The surface this binder covers is a helical patch on glucosyl-3-phosphoglycerate synthase from Aneurinibacillus. Leucines and aromatic side chains give it a nonpolar floor, and the many arginines and lysines around them make it positively charged.

The target sequence is: MKERTAIIVPAYNEALYISETLRTLREHPSFLDCRLIVVDDGSEDNTGMLAEAWADDVVRLYKNAGKGRALRRGIEAVDVDYFLFVDADVGMTARYTECLLNVVRSGRCDMAIACPPAAEQGGFGLAKRLARRKIRQITGITVQAPLSGQRALTRRAVEAVEEWDVGFGIEAAMTVDVLQAGLPIHEVPLAIRHREHGKSLRGFWHRGRQYLAIQKVMAKRREIER

The starting design, an 86-residue minibinder, is: MDEEDRKDLMDFVEEFMKVLEEKGHPDLSEKLQDAKLSILENGKIEDIDLVADAKEEIAKDLSDEEGDEIMDEVMDRVEKKQEERQ

The two are predicted to dock like this:
């Protein structure tokens, strides 16, 4: 496979985890022909330096601008037919994301989303349920893992996204936009695991911020539709 | 915002105010009052920003640990409230 596919890894302060994720992607036989792009979203630790050891390109932002902006910058850095988004902290489970590309490349859908087999997500169940409910209200379609960061998209699906620079709500926003464009999606059960980031540091305080960001993103989508 | 969006936002604000008062912070609860009134009168997307701004102001006056405790309780209550409505 030629560089018709880019793997985009947005990262912010992931020095403890990013090397394992990137090594897994780089050494995966099915990704040898993919361009591996890391977007270092203004990290204060060694994330960017560690990414240089594995990535084809590291796009460094001056300060943290949010996941949506980071994804946009990675998209803008390449000219490919397919995109694979992988979070920086999934480690060896990144190997399973090949299945997402396979589904999209087969022509069965324009966006494939990694879906956990068993769990609501820990600590952020409300945001997930809010996103699921709002997507259902706007599109009529129930999506089980609306906040999943592991996704494969066609160029057409990427182009259907109205605005990337929405911060924490980008996963829900892109889901709505792709569905509103009439493009089929498929959820793939994959055993993706995220590294633990600590409960008392940013996890619980971020819950409120994430929840409000998703509310705003979804409310904007309803207004545009009218 | 539609009625459900407005109600979801109001759930968050009301439970946040209640938990702040229960935890001994009625002065911080007052920081949400203008947002609450605007949601009742207008119910616009900009009201989400008012709530987010108030939250950030409240965060400045709480330790990270207490803020996490409060937000965890708020989110649990909002989840339960919205599930009962479904």
């Amino acid at each position: 496979m030629k560089e018709r596919t880019a793997i985009i890894v947005p990262a912010y302060n992931e020095a403890l985890y990013i090397s394992e994720t990137l090594r897994t992607l780089r050494e995966h036989p099915s990704f040898l022909d993919c361009r591996l792009i890391v977007v270092d979203d203004g990290s204060e630790d060694n994330t960017g330096m560690l990414a240089e050891a594995w990535a084809d390109d590291v796009v460094r932002l001056y300060k943290n601008a949010g996941k949506g902006r980071a994804l946009r910058r990675g998209i803008e850095a390449v000219d490919v037919d397919y995109f694979l988004f992988v979070d920086a902290d999934v480690g060896m489970t990144a190997r399973y994301t090949e299945c997402l590309l396979n589904v999209v490349r087969s022509g069965r859908c324009d966006m494939a989303i990694a879906c956990p087999p068993a769990a609501e997500q820990g600590g952020f169940g409300l945001a997930k349920r809010l996103a699921r409910r709002k997507i259902r209200q706007i599109t009529g379609i129930t999506v089980q893992a609306p906040l999943s960061g592991q996704r494969a998209l066609t160029r057409r699906a990427v182009e259907a996204v109205e605005e990337w620079d929405v911060g924490f709500g980008i996963e829900a926003a892109m889901t709505v936009d792709v569905l509103q464009a009439g493009l089929p999606i498929h959820e793939v059960p994959l055993a993706i695991r995220h590294r633990e980031h600590g409960k008392s540091l940013r996890g619980f305080w971020h819950r409120g911020r994430q929840y409000l960001a998703i509310q705003k993103v979804m409310a904007k989508r309803r207004e545009i539709e009218r | 915002m539609d009625e459900e969006d407005r109600k979801d936002l109001m759930d968050f604000v009301e439970e946040f105010m209640k938990v702040l008062e229960e935890k001994g912070h009625p002065d911080l609860s007052e920081k949400l009052q203008d947002a609450k009134l605007s949601i009742l009168e207008n119910g616009k997307i900009e009201d989400i920003d008012l709530v987010a701004d108030a939250k950030e102001e409240i965060a400045k006056d709480l330790s990270d640990e207490e803020g996490d405790e409060i937000m965890d309780e708020v989110m649990d209550r909002v989840e339960k409230k919205q599930e009962e409505r479904q």

Every structure and binding outcome here is a computed estimate, and none has been measured.

The binder meets the patch with helices 1, 3 and 4. Helix 1 faces the target's Arg133 and Lys134, helix 3 runs along the target from Trp205 to Glu223, and helix 4 reaches from the target's Phe204 to Leu126 and Arg129. Each mutant is made from the best design so far, the incumbent, and replaces it only if predicted to bind better.

Lysine in place of the binder's Ile45 is likely a setback. On helix 3, the isoleucine rests against the target's Lys216, Ala219, Lys220 and Glu223, whereas the lysine only grazes Ala219. Charged residues have hydrocarbon stems that can cradle a nonpolar side chain, and losing that fit probably explains the cost.

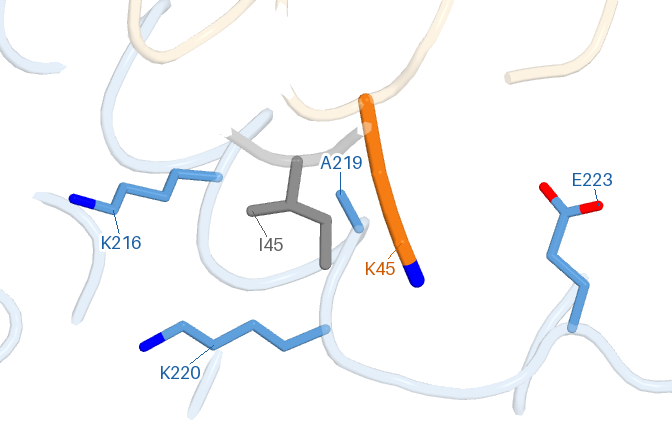
Lysine (orange) in place of Ile45 (gray), with the target's Lys216, Ala219, Lys220 and Glu223 in blue. The close-ups each come from a single predicted structure, whose polar contacts are dashed; the text goes by what most predictions agree on, which may be fewer bonds.

With aspartate in place of Ile45, the predicted binding outlook is strongly negative. Of the old target partners only Ala219 remains, though the aspartate adds a salt bridge to Arg222. An acid might seem suited to a basic surface, but the new charge pair apparently cannot repay the lost packing.

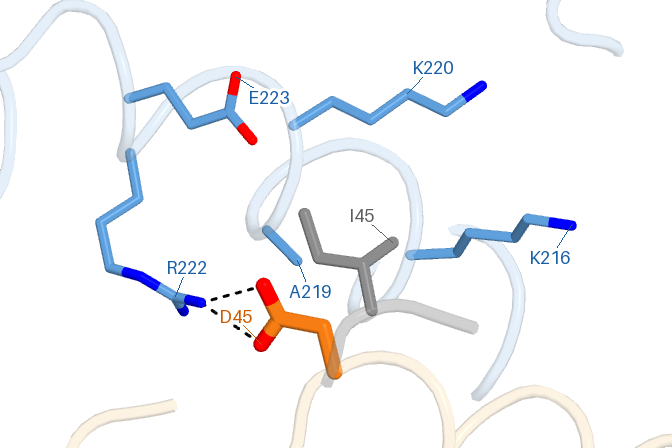
Aspartate in place of Ile45, with the target's Lys216, Ala219, Lys220, Arg222 and Glu223.

For alanine in place of Ile48, the direction of predicted binding is steeply downward. One turn further along helix 3, this isoleucine lies against the target's Leu212, Gln215 and Lys216. The mutant cannot be placed reliably on the target, so its contacts are unknown; presumably a methyl group leaves too much space unfilled.

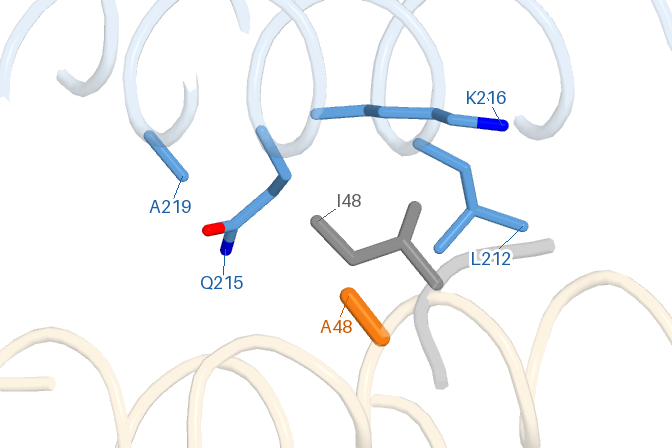
Alanine in place of Ile48, with the target's Leu212, Gln215, Lys216 and Ala219.

The binder is changed by putting glycine in place of Ile45, and what follows for modelled binding is impairment. With no side chain, the position makes no lasting contact with the target's Lys216, Ala219, Lys220 or Glu223. Glycine also tends to loosen helices, which may add to the loss.

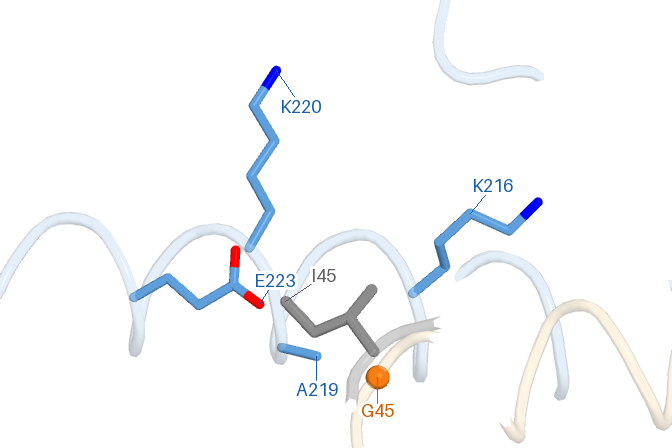
Glycine in place of Ile45, with the target's Lys216, Ala219, Lys220 and Glu223.

With serine in place of Glu83, predicted binding stays put. The glutamate, near the end of helix 4, forms a salt bridge with the target's Arg129, while the serine has no consistent partner. That bridge seems dispensable, perhaps because the binder's Glu79 pairs with the same arginine.

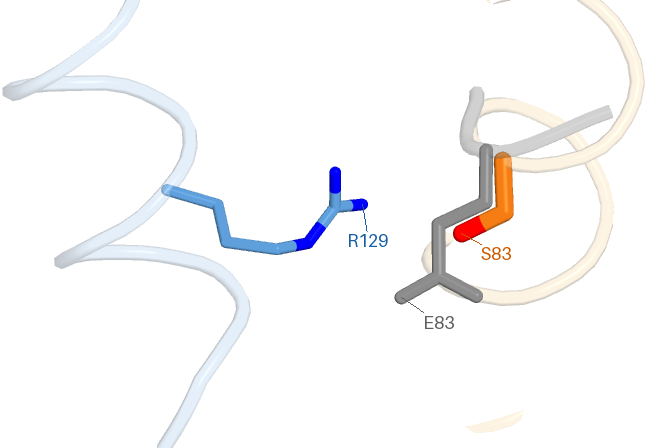
Serine in place of Glu83, with the target's Arg129.

The binder bearing leucine in place of Glu83 is predicted to perform like the incumbent. Leucine leans on the target's Arg129 instead of pairing with its charge. Acidic, small polar and nonpolar side chains all fare alike here, which suggests that the position contributes little. Glu83 stays.

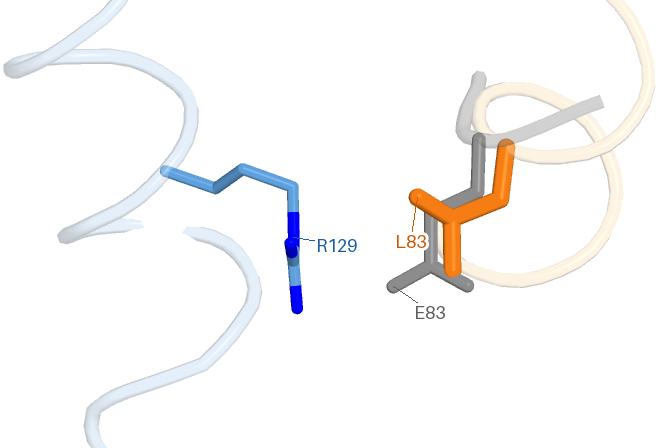
Leucine in place of Glu83, with the target's Arg129.

Proline in place of Asp8 is likely a major setback. From helix 1, the aspartate forms salt bridges with the target's Arg133 and Lys134; the mutant yields no trustworthy model of the complex. Proline both removes the charge and lacks the backbone NH that a helix needs, and this change cannot separate those effects.

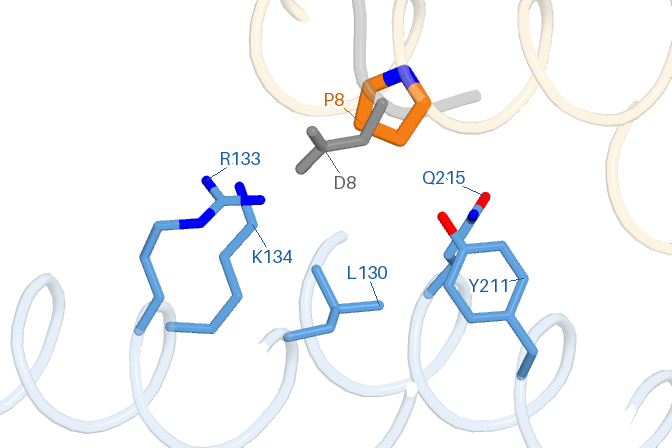
Proline in place of Asp8, with the target's Leu130, Arg133, Lys134, Tyr211 and Gln215.

With valine in place of Ala59, the binding outlook is likely positive. Either side chain on helix 3 touches the target's Trp205, but valine offers more nonpolar surface and plausibly covers the broad indole ring better. Elsewhere, the binder's Glu79 settles against the target's Arg129. The Val59 mutant becomes the incumbent.

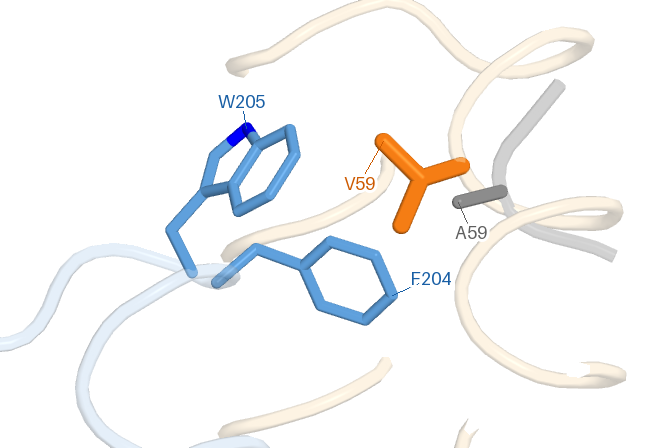
Valine in place of Ala59, with the target's Phe204 and Trp205.

For lysine in place of Leu9, computed binding points sharply downward. In the incumbent this helix 1 leucine only brushes the target's Leu212 and Gln215, and the mutant has no dependable bound arrangement, so contacts explain little. A positive charge may be unwelcome near this basic surface, or the leucine may support the binder's own fold.

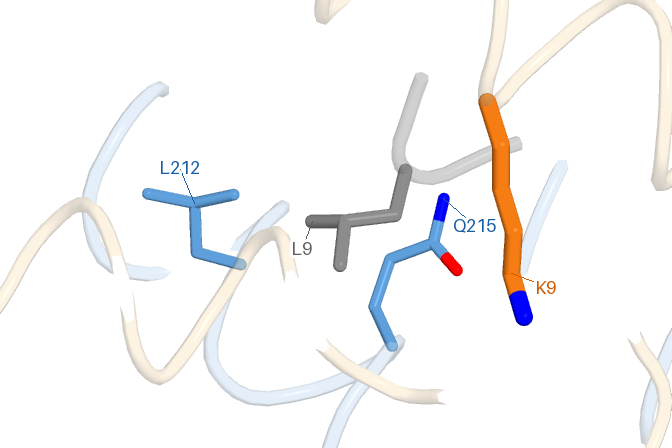
Lysine in place of Leu9, with the target's Leu212 and Gln215.

The binder is changed by putting aspartate in place of Glu4, with no net effect expected on binding. The helix 1 glutamate makes a salt bridge to the target's Arg133 and a hydrogen bond to Gln137. The shorter aspartate merely skims Lys134, Gln137 and Arg222, while the binder's Asp5 gains contact with the target's Ala219. The lost interactions seem minor or easily offset, and Glu4 is retained.

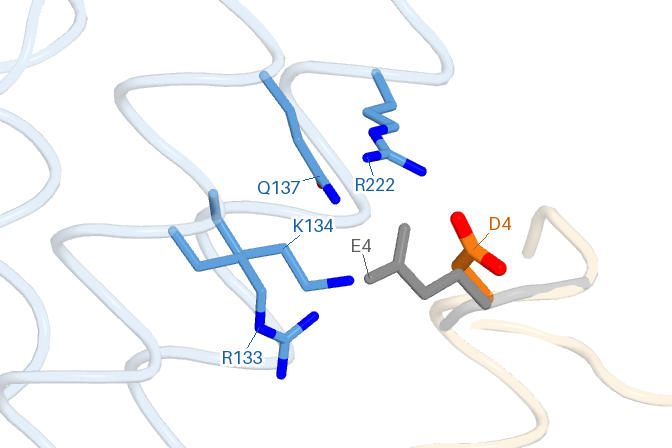
Aspartate in place of Glu4, with the target's Arg133, Lys134, Gln137 and Arg222.

With methionine in place of Ile45, predicted binding goes far down. Methionine still meets the target's Ala219 and Lys220 but lets go of Lys216 and Glu223. Distant contacts shift too: helix 4 picks up the target's Leu201, and the binder's Asp8 loses its bridge to Lys134. Being nonpolar is apparently not enough at position 45.

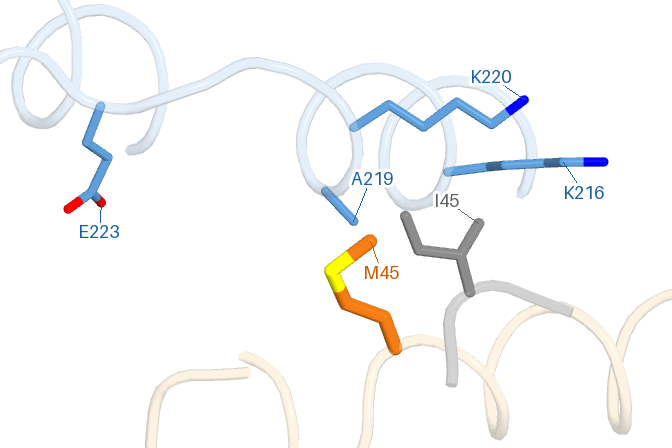
Methionine in place of Ile45, with the target's Lys216, Ala219, Lys220 and Glu223.

The binder bearing phenylalanine in place of Met75 is predicted to outperform the incumbent. This helix 4 position keeps the same target partners, Leu126, Arg207 and Tyr211. A rigid ring may suit them better, since aromatics associate well with aliphatic groups, arginines and other rings. The binder's Asp64 gains contact with the target's Ser200, while its Gln82 loses a hydrogen bond to Tyr211. Phe75 is carried forward with Val59.

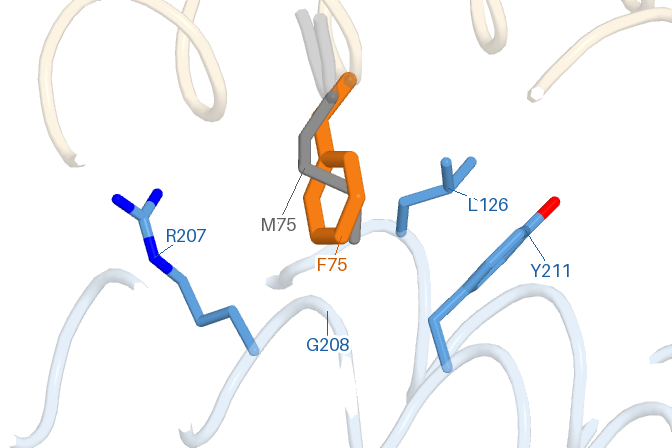
Phenylalanine in place of Met75, with the target's Leu126, Arg207, Gly208 and Tyr211.

Tyrosine in place of Ile45 is likely a severe setback. It lies against the target's Lys216 and Lys220 but misses Ala219 and Glu223, which isoleucine also reaches. A large flat ring probably cannot settle into a space that suits a compact, branched side chain.

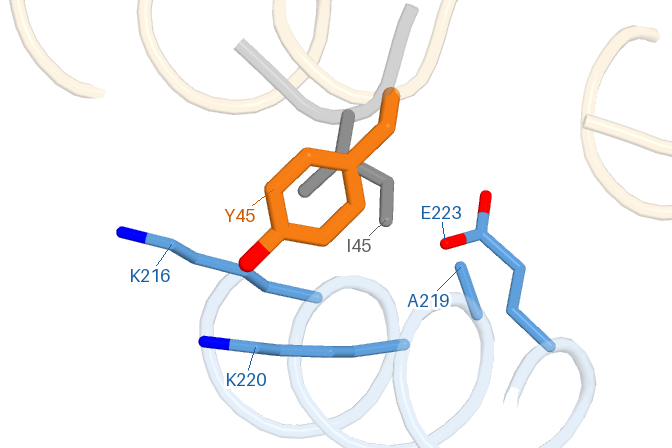
Tyrosine in place of Ile45, with the target's Lys216, Ala219, Lys220 and Glu223.

With leucine in place of Ile48, the modelled binding outlook is strongly negative. Leucine keeps the target's Gln215 and Lys216 but loses Leu212, and the binder's Asp5 and Asp8 lose salt bridges to the target's Arg222 and Lys134, respectively. Because the two side chains are isomers, the result points to the position of the branch rather than to size.

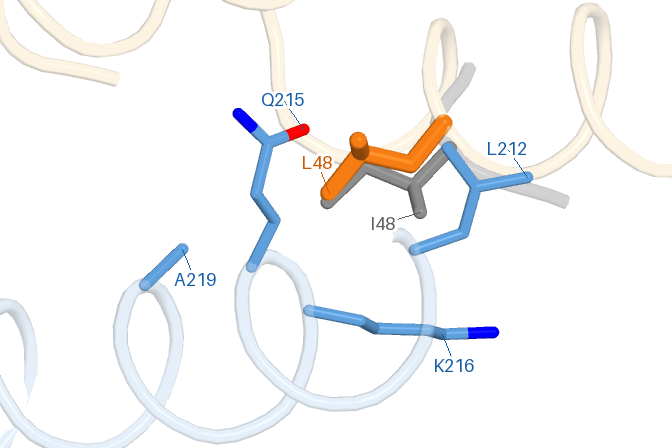
Leucine in place of Ile48, with the target's Leu212, Gln215, Lys216 and Ala219.

For glutamine in place of Glu79, expected binding moves in neither direction. The helix 4 side chain still rests on the target's Arg129, though the neutral amide cannot form the salt bridge. As at position 83, an individual charge pair with this arginine appears to matter little. The incumbent keeps Glu79.

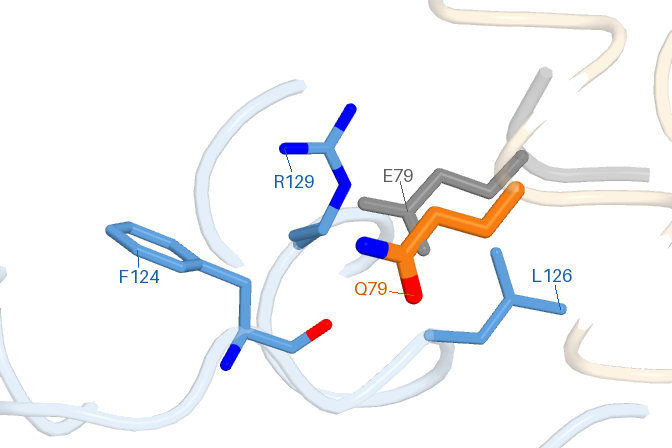
Glutamine in place of Glu79, with the target's Phe124, Leu126 and Arg129.

The binder is changed by putting methionine in place of Ile48, and a large impairment of predicted binding follows. No reliable complex emerges to show what becomes of the contacts with the target's Leu212, Gln215 and Lys216. Taken with alanine and leucine, this flexible, unbranched replacement suggests that the site depends on isoleucine's particular shape.

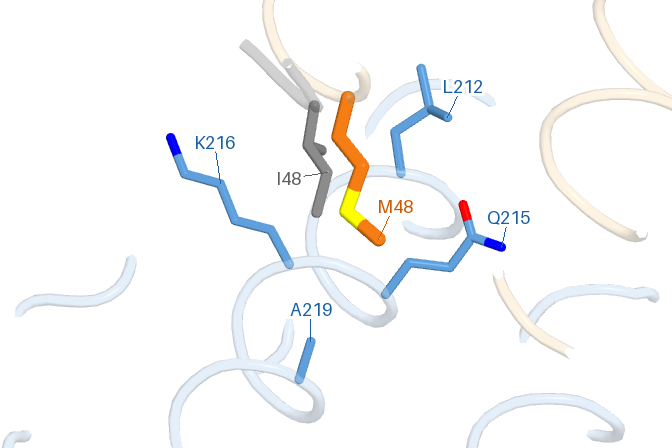
Methionine in place of Ile48, with the target's Leu212, Gln215, Lys216 and Ala219.

With glutamine in place of Lys55, predicted binding goes up. Both side chains extend from helix 3 over the target's Gly208, and the binder's Phe75 now also touches the target's Gly123. Lys55 sits near the target's Arg209 in some models, including that of the starting design, so relief of charge repulsion is a plausible but unproven reason. Gln55 is kept.

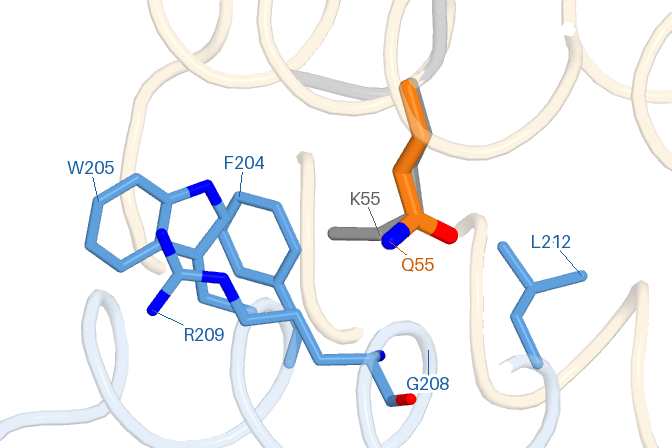
Glutamine in place of Lys55, with the target's Phe204, Trp205, Gly208, Arg209 and Leu212.

The best design overall combines Gln55, Val59 and Phe75, and it is predicted to bind far better than the starting design, in a confidently modelled complex.

Its sequence is: MDEEDRKDLMDFVEEFMKVLEEKGHPDLSEKLQDAKLSILENGKIEDIDLVADAQEEIVKDLSDEEGDEIMDEVFDRVEKKQEERQ

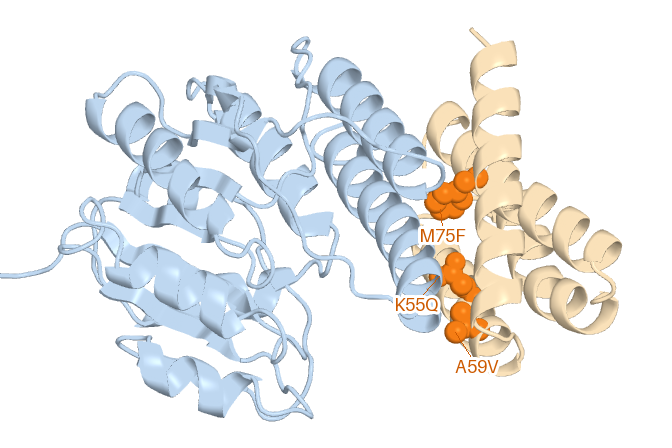
The whole final complex, with the target in pale blue, the binder in pale orange and the side chains that differ from the start as orange spheres.

Against this target, the predictions favor closely fitted nonpolar side chains. On helix 3 they favor isoleucine at position 45, against the target's Lys216, Ala219, Lys220 and Glu223, and at position 48, against Leu212, Gln215 and Lys216. Every replacement tried at either site fares worse, even the hydrophobic ones. They also favor valine at 59, which in the final model meets the target's Phe204 and Trp205, phenylalanine at 75 among the target's Leu126, Arg207 and Tyr211, and neutral glutamine at 55.

On helix 1, the predictions favor keeping leucine at 9 and aspartate at 8, although each is compared with just one drastic replacement. The binder's acidic residues complement the basic surface, but the salt bridges from positions 4, 79 and 83 can each be given up singly at little predicted cost. The choices to avoid, on these predictions, are lysine at 9, 45 or 55, proline at 8 within helix 1, and trading a well-seated isoleucine for a salt bridge or a differently shaped side chain.